# Side-chain changes in an antibody Fv modelled against UPF0235 protein JT06_07020

The target was UPF0235 protein JT06_07020 from Desulfobulbaceae, or possibly one domain of it: METGESAMPCLTVQRDGTVGIWVYVQPRASKSGITGIHDGCLKLAITSPPVDNKANRAVAAFLADLFKISQKNIKLSSGDKSRRKLFILAGVTFAELQERIEPIVLRG

The starting binder was an antibody Fv: VH: QVQLQQSGAELSKPGASVKMSCKASGYTSTSSIIHWIKQRPGQGLEWIGYIGLGDGYTEYNQNFKDKATLTADKSSSTAYMELSSLTSEDSAVYYCARLAPLSNYWGQGTTLTVSS VL: DIQLTQSPSSLAVSAGDNVTMSCKSSQSLLFGDNNLNLLAWYQQKPGQSPKLLIYWASTRASGVPDRFTGSGSGTDFTLTISRVQVEDLAIYYCHQFYNRRTFGGGTKLEIK

Predicted structure:
Amino acid sequence: METGESAMPCLTVQRDGTVGIWVYVQPRASKSGITGIHDGCLKLAITSPPVDNKANRAVAAFLADLFKISQKNIKLSSGDKSRRKLFILAGVTFAELQERIEPIVLRG
Amino acid sequence: QVQLQQSGAELSKPGASVKMSCKASGYTSTSSIIHWIKQRPGQGLEWIGYIGLGDGYTEYNQNFKDKATLTADKSSSTAYMELSSLTSEDSAVYYCARLAPLSNYWGQGTTLTVSS
Amino acid sequence: DIQLTQSPSSLAVSAGDNVTMSCKSSQSLLFGDNNLNLLAWYQQKPGQSPKLLIYWASTRASGVPDRFTGSGSGTDFTLTISRVQVEDLAIYYCHQFYNRRTFGGGTKLEIK
Repeated sequence: METGESAMPCLTVQRDGTVGIWVYVQPRASKSGITGIHDGCLKLAITSPPVDNKANRAVAAFLADLFKISQKNIKLSSGDKSRRKLFILAGVTFAELQERIEPIVLRG
Repeated sequence: QVQLQQSGAELSKPGASVKMSCKASGYTSTSSIIHWIKQRPGQGLEWIGYIGLGDGYTEYNQNFKDKATLTADKSSSTAYMELSSLTSEDSAVYYCARLAPLSNYWGQGTTLTVSS
Repeated sequence: DIQLTQSPSSLAVSAGDNVTMSCKSSQSLLFGDNNLNLLAWYQQKPGQSPKLLIYWASTRASGVPDRFTGSGSGTDFTLTISRVQVEDLAIYYCHQFYNRRTFGGGTKLEIK
């Protein structure tokens, strides 16, 4: 729950100390990948159709690869049927997530 | 302008420990990532590890896990590196740096000389 | 751990020459299907801290002259300096950030 200047606004700390990432999902893309920041979310293109279960699994798999963690440690917390989704990552710290995504995302 | 100011040169003896500092100024983010890099005279760059100023989390190059200890003081935006059990192989310039492409800043380096 | 091998270790050229140097990675640095290469090039002039030149294999950092060109993908990367100038005397390092961080051994550029 950082209240000062945030280097990555898509990253959040939950009450229990676990970390989360807000993702804005663009389904049916020709290639998967990070396309930027959208309204404080990590904007992510995925190739999966916009079927909830498939899109959500595709995002979790992408995040698992991005952060070099097991997909079992990534849970959808909010936005099951929304393009704006919150994923909670177990066993990783805010610093780890920040170090991983800062070099990949253009901030302006 | 963002600056990383490093502490001054150190002269140490084998077997001792040394602690050097890296103070960030020109921004107020308490969640910054500070990397540390070693460069021996006439040699290349070796990544030591990083520390998150916001949560104190550290990640180390395996080759430095028993040599370097990274700490931070969030309130002063200062990162520290302690090198233990010094040998002549530890004689080097040590840089702290921000390594994000859009936030890429290097300190001026701290020279450590280890001599008997 | 990802190893980066740079070649040549050194080279000497005349001002105005074009030069090319290589960086090879032990693993692909290509992230995702969108072909984002997590490789950077740094320049270190004598007595100075390293300076970022290129990131994502081919994107020039702010203020870097367009005579510096990065290319390549996956495991094979190239830095090209066209019309080399005396101030380009430096050691050039490639750097991967695909998994943790690694620097190559460097290529020293000298001007005859």

Binder residues are marked HC (heavy chain) or LC (light chain), and unmarked residues belong to the target. Numbering runs sequentially along each chain rather than following an antibody scheme. All structures and shifts in binding described here were computed, and none was measured.

The site centred on a glutamate-rich helix, Phe94 to Glu102, and the largely hydrophobic loop after it, Pro103 to Arg107. The HC lay along the helix, while the LC met its far end and the loop, also reaching Phe62, Leu66, Lys31 and Ser32. Each mutant was compared with the reference, meaning the best design so far, initially the starting Fv.

Mutant 1. HC Y57E with LC Y98K was predicted to weaken binding greatly. HC Tyr57, in CDR-H2, had lain against Thr93, Ala95 and Glu96 and hydrogen-bonded to Glu96, while LC Tyr98, in CDR-L3, had made a backbone hydrogen bond with Arg100. The mutant had no reliable docked structure. Each change put a charge near one of the same sign, suggesting repulsion, but their effects could not be separated.

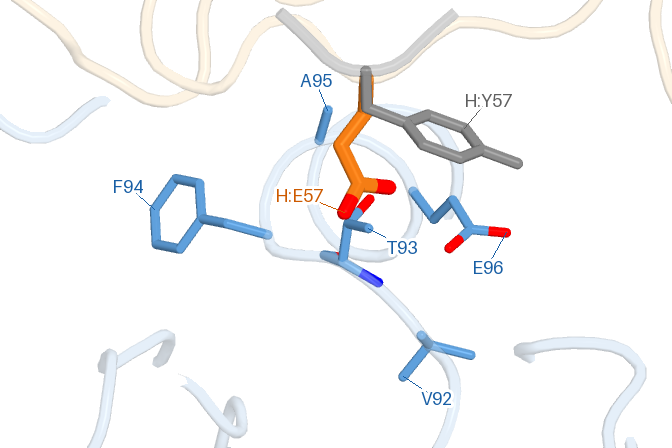
HC Y57E overlaid on the reference pose near Thr93, Ala95 and Glu96, with the old side chain gray, the new one orange and target residues blue. Each close-up shows one of several predicted models, with close polar atoms joined by dashes; some don't hold up in repeat predictions, and the text doesn't count them.

Mutant 2. HC R98L was predicted to destabilize the complex severely. This CDR-H3 arginine had formed a salt bridge with Glu102, and without it the model found no convincing placement for the Fv. Leucine can neither balance a charge nor donate a side-chain hydrogen bond, so the glutamate probably lost an important partner.

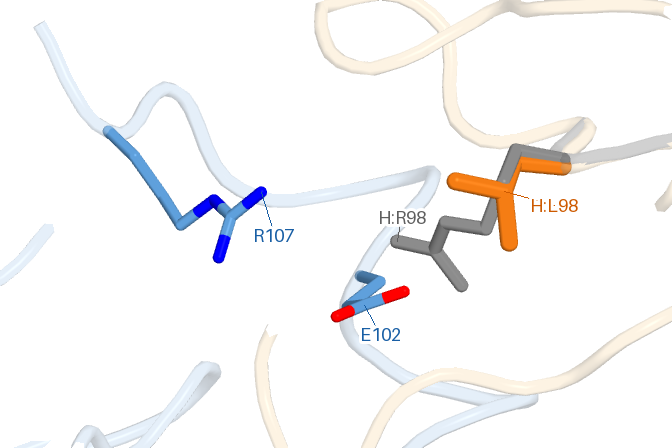
HC R98L overlaid on the reference pose, with Glu102 and Arg107.

Mutant 3. With HC P101T, the Fv was far less likely to bind, by the model. HC Pro101 had rested against Pro103, and the mutant's docking was uncertain. Proline offers a nonpolar ring and restrains the backbone, so threonine may have cost both surface fit and the shape of CDR-H3.

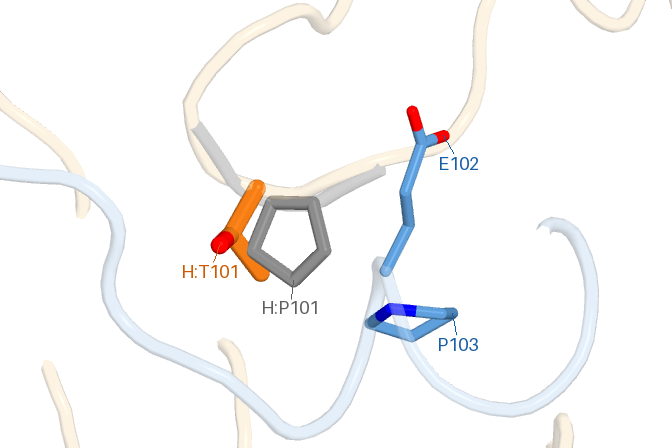
HC P101T overlaid on the reference pose, beside Glu102 and Pro103.

Mutant 4. HC Y50W was predicted to be deleterious. In CDR-H2, HC Tyr50 had contacted Glu99, and the tryptophan reached Ala95 and Glu96 as well. HC His35 gained packing with Glu99, as did LC Asn35 with Gly33. However, HC Asp55 lost its hydrogen bond to the Ala95 backbone, HC Tyr57 came off Ala95, and LC Asn34 lost its backbone bond with Ser32. HC Glu59 also sat close to the like-charged Glu99. The larger ring apparently won its contacts by disturbing others.

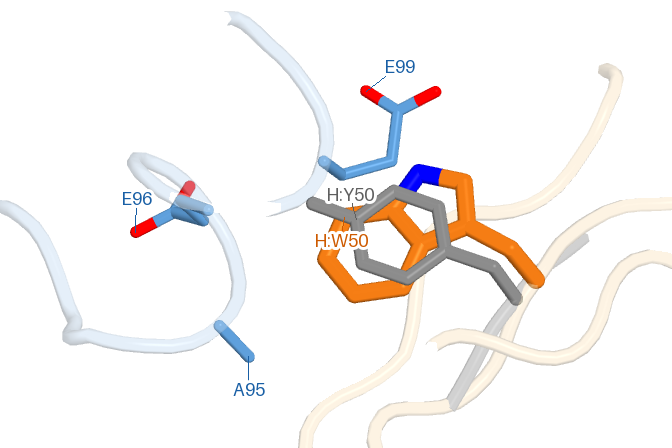
HC Y50W with Ala95, Glu96 and Glu99.

Mutant 5. Combining HC T30D and HC Y50V was predicted to weaken binding sharply, and no dependable complex emerged. HC Thr30, in CDR-H1, had only grazed Glu2, where an aspartate could be repelled. Valine may have been too short to replace HC Tyr50 against Glu99. Either change could have been responsible.

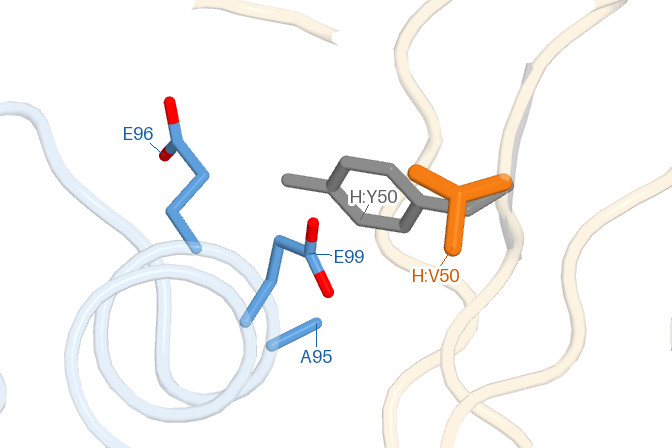
HC Y50V overlaid on the reference pose, facing Ala95, Glu96 and Glu99.

Mutant 6. HC G52I was predicted to be highly deleterious. This CDR-H2 glycine had made only marginal contact with Ala95, yet the model could not settle the mutant on the target. Glycine may have left the room the helix needed, or allowed a backbone shape that a branched residue resists.

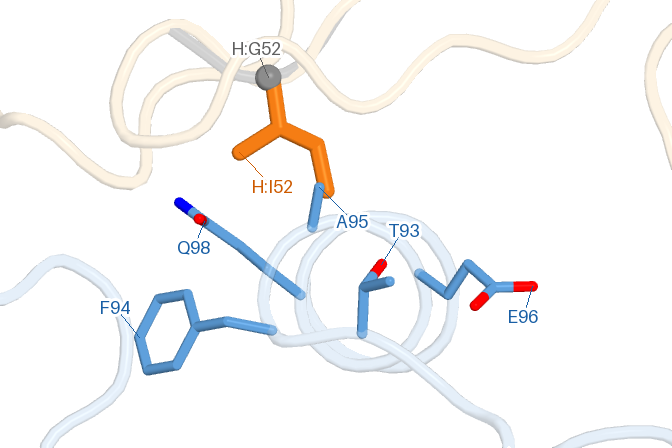
HC G52I overlaid on the reference pose, near Phe94, Ala95 and Gln98.

Mutant 7. HC Y57K plus LC R101Y made the Fv much less likely to bind, by the model, and left its position unresolved. Lysine might have suited Glu96 in charge, but it lacked the flat ring of HC Tyr57. The CDR-L3 change removed the salt bridge from LC Arg101 to Glu99, which could have masked any benefit.

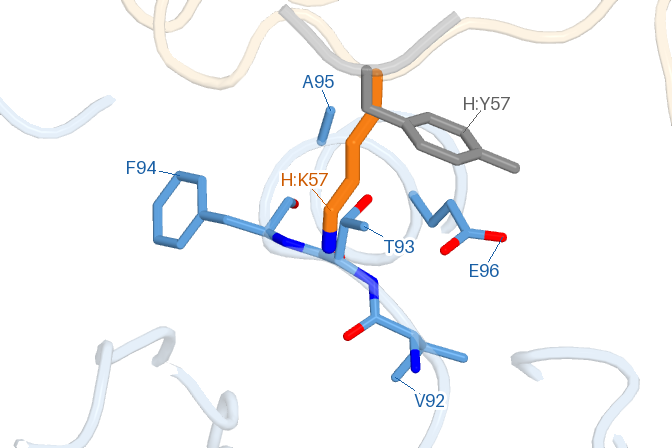
HC Y57K overlaid on the reference pose, with Thr93, Ala95 and Glu96.

Mutant 8. HC Y57I and LC L36Y together were predicted to destabilize the complex greatly, with no trustworthy binding geometry. Isoleucine kept HC position 57 hydrophobic but had no hydroxyl for Glu96. In CDR-L1, LC Leu36 had nestled against Ile104, where tyrosine may have been too bulky. Neither change was tested alone.

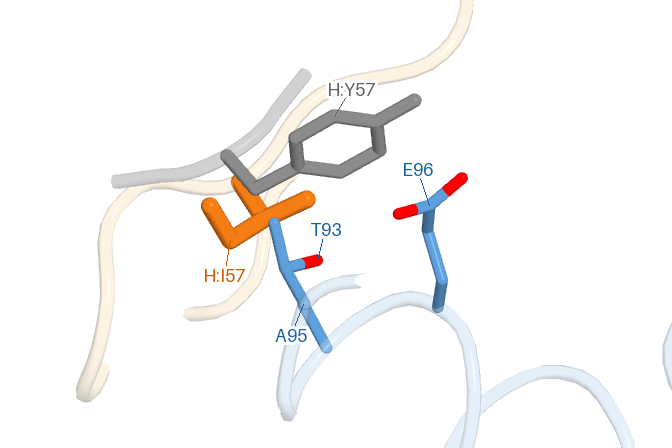
HC Y57I overlaid on the reference pose, against Thr93, Ala95 and Glu96.

Mutant 9. HC G52Y was predicted to weaken binding drastically, and its docking was unreliable. An aromatic ring fared as poorly as isoleucine, supporting the inference that this spot beside Ala95 needed glycine's small size or backbone freedom.

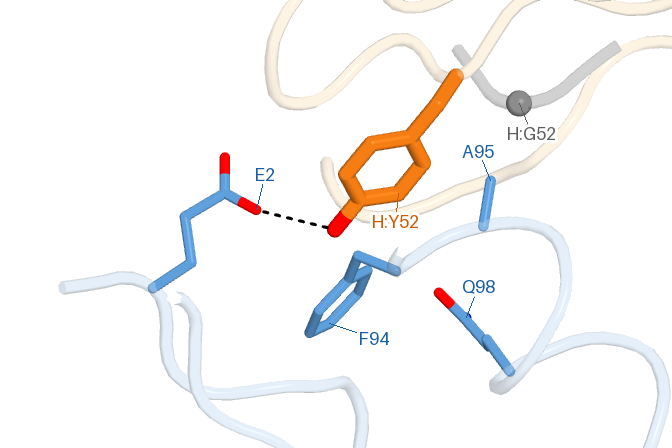
HC G52Y with Glu2, Phe94, Ala95 and Gln98.

Mutant 10. HC D55E was predicted to be strongly deleterious. The CDR-H2 aspartate had hydrogen-bonded to the Ala95 backbone at the start of the helix, where exposed amide groups often welcome a carboxylate. Glutamate kept the charge but gave no well-defined complex, perhaps because its extra carbon misplaced that group.

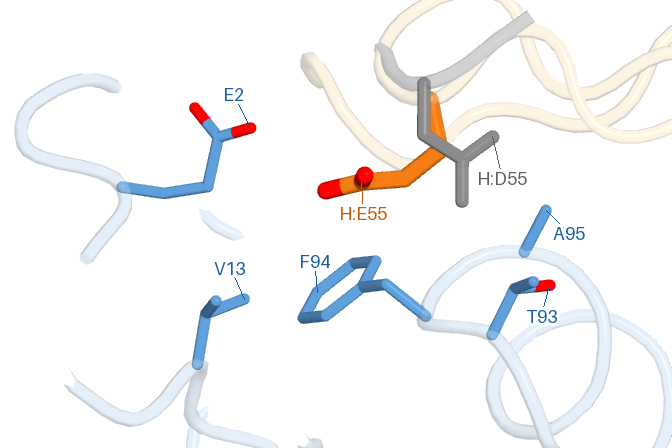
HC D55E overlaid on the reference pose, near Thr93, Phe94 and Ala95.

Mutant 11. Carrying LC F97M, the Fv was far less likely to bind, by the model. LC Phe97, in CDR-L3, had covered Pro103 and made a backbone hydrogen bond with Arg100. No credible arrangement was found with methionine. Aromatic faces stack well on proline, and a flexible chain was probably a poor substitute.

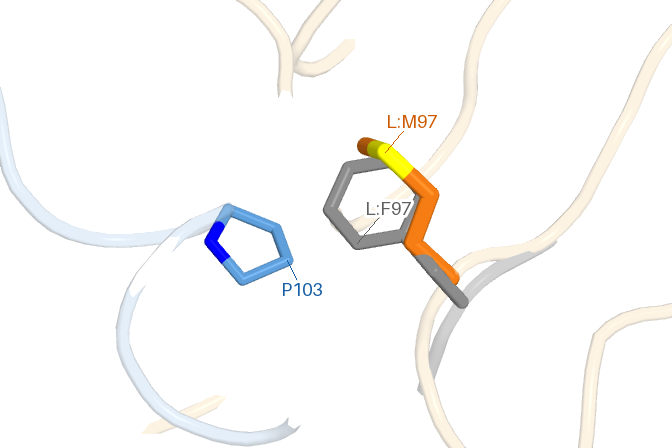
LC F97M overlaid on the reference pose, next to Pro103.

Mutant 12. LC L38I was predicted to destabilize the complex markedly, leaving the docking in doubt. This CDR-L1 leucine had pressed against Ile104. Isoleucine is the same size but branches nearer the backbone, so shape seemed to matter beyond hydrophobicity.

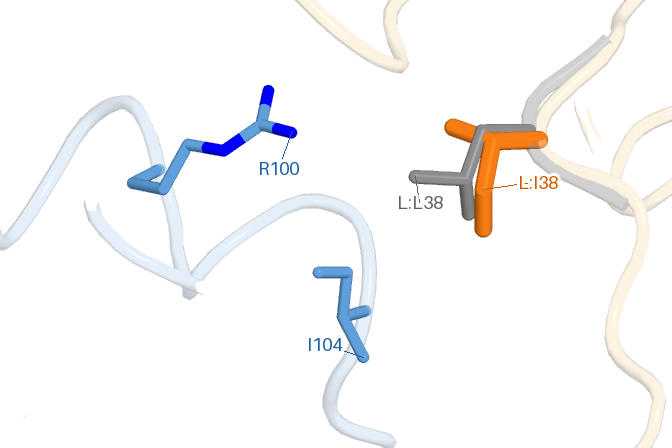
LC L38I overlaid on the reference pose, with Arg100 and Ile104.

Mutant 13. LC N99T was predicted to be neutral. Both asparagine and threonine merely brushed Arg100, so this CDR-L3 position apparently had little to gain or lose from a swap of small polar residues. The starting Fv remained the reference.

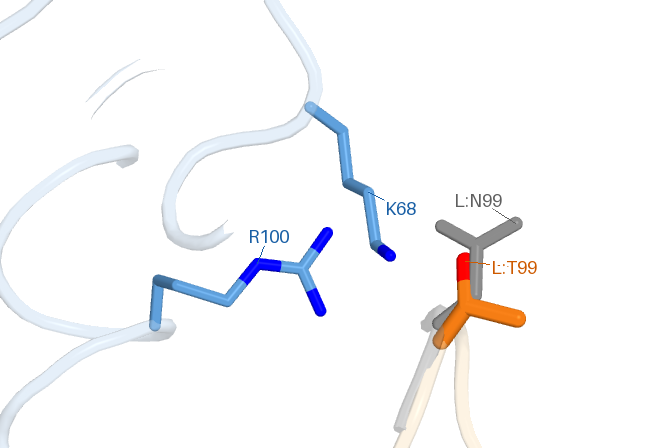
LC N99T near Lys68 and Arg100.

Mutant 14. LC N34H was predicted to strengthen binding. LC Asn34, in CDR-L1, had shared a backbone hydrogen bond with Ser32, whereas the histidine held no persistent target contact. LC Asp33 also lost its packing against Lys31 and its backbone bond with Ser32. These contacts did not explain the gain. The mutant became the reference.

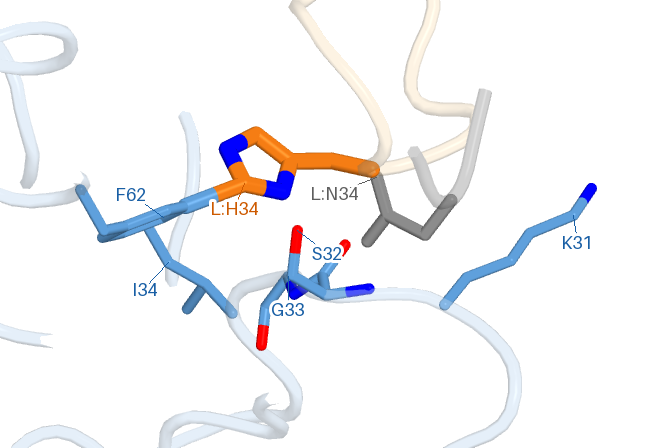
LC N34H with Lys31, Ser32, Gly33, Ile34 and Phe62.

Mutant 15. Adding HC T30V and HC S31N was predicted to stabilize the complex further. In CDR-H1, HC Thr30 had just skimmed Thr3, while the valine settled against Glu2. HC Asn31 kept the serine's backbone hydrogen bond with Gln98 and also reached Phe94. Fuller packing plausibly helped, though neither change could be credited alone. Both were carried forward with LC N34H as the new reference.

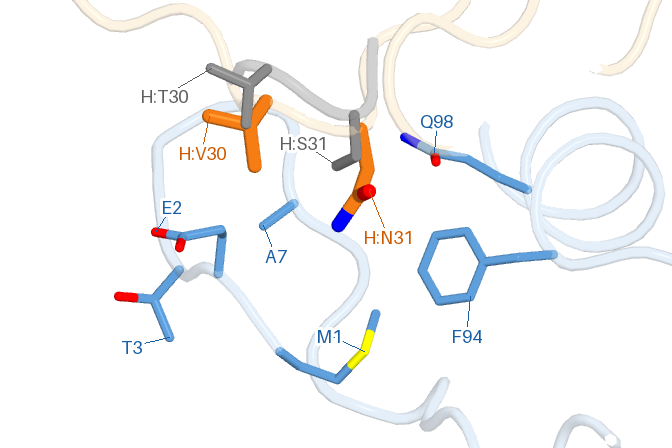
HC S31N and HC T30V with Glu2, Thr3, Phe94 and Gln98.

Mutant 16. HC P101R with HC Y105L was predicted to be severely deleterious, and no clear binding mode emerged. In CDR-H3, HC Tyr105 had hardly reached Glu5, while HC Pro101 had lain against Pro103. Mutant 3 made the lost proline the likelier cause, though the leucine may have contributed.

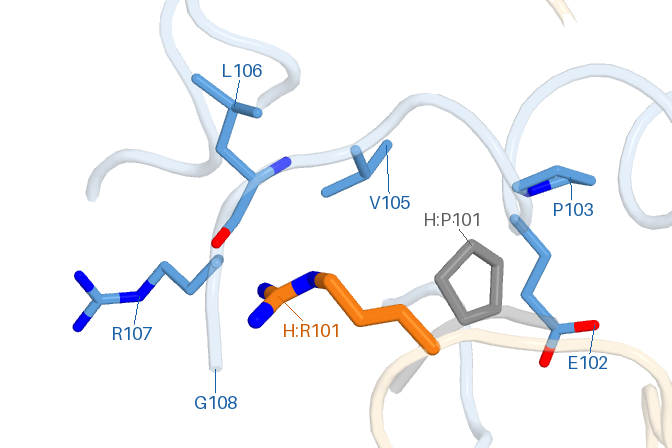
HC P101R overlaid on the reference pose, near Glu102, Pro103 and Arg107.

Mutant 17. LC D33K with LC R101Q was predicted to weaken binding greatly, and the model could not place the Fv with any certainty. LC Asp33 had only lightly met Lys31 and Ser32, and a lysine there might have been repelled by Lys31. Glutamine could not preserve the salt bridge from LC Arg101 to Glu99. As in mutant 7, that loss was suspect but not isolated.

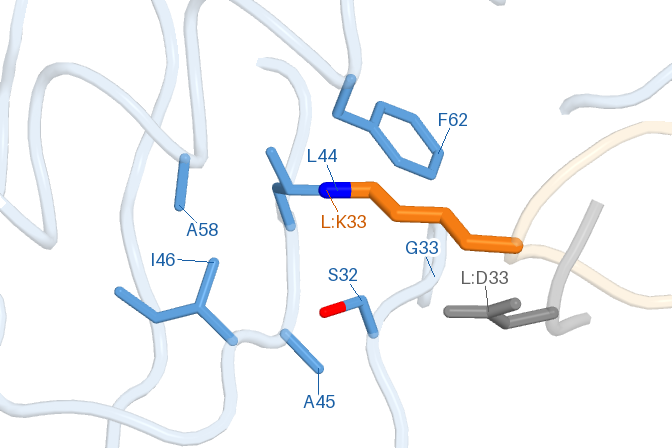
LC D33K overlaid on the reference pose, with Ser32, Gly33 and Phe62.

The best design overall was mutant 15, carrying HC T30V, HC S31N and LC N34H: VH: QVQLQQSGAELSKPGASVKMSCKASGYTSVNSIIHWIKQRPGQGLEWIGYIGLGDGYTEYNQNFKDKATLTADKSSSTAYMELSSLTSEDSAVYYCARLAPLSNYWGQGTTLTVSS VL: DIQLTQSPSSLAVSAGDNVTMSCKSSQSLLFGDHNLNLLAWYQQKPGQSPKLLIYWASTRASGVPDRFTGSGSGTDFTLTISRVQVEDLAIYYCHQFYNRRTFGGGTKLEIK

It was predicted to bind more strongly than the starting Fv, with a confidently modelled interface. In this structure LC His34 did hydrogen-bond to the Ile34 backbone, a contact not seen steadily in mutant 14.

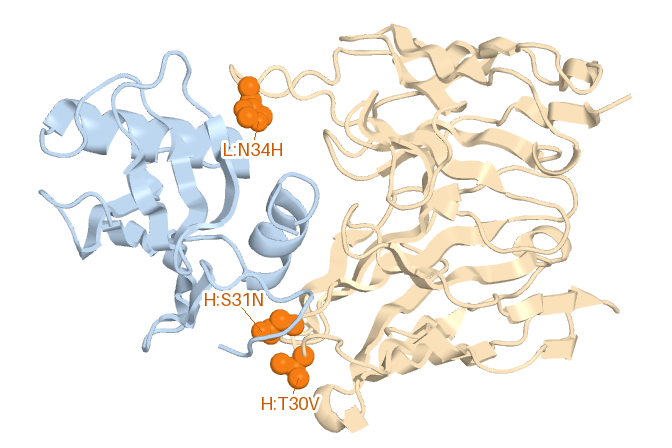
The final complex, with the target pale blue, the binder pale orange and side chains differing from the start as orange spheres.

Along the helix, the predictions favored positive partners for the glutamates: HC Arg98 for Glu102 and, less certainly, LC Arg101 for Glu99. They also favored a close-fitting CDR-H2, with glycine at HC 52, the short carboxylate of HC Asp55 and tyrosine at HC 50. Tyrosine at HC 57 looked worth keeping, though it was only ever replaced alongside another change.

Around Pro103 and Ile104, the predictions favored nonpolar side chains of particular shape, notably HC Pro101, LC Phe97 and LC Leu38. LC Leu36 and LC Trp56 also contacted this loop, but the first was never changed alone and the second never changed. The predicted gains came at the rim, from HC Val30 with HC Asn31, and from LC His34. The changes to avoid, by these predictions, were removing salt bridges, adding bulk against the helix, and altering a core side chain's length or branching, even when its chemistry stayed similar.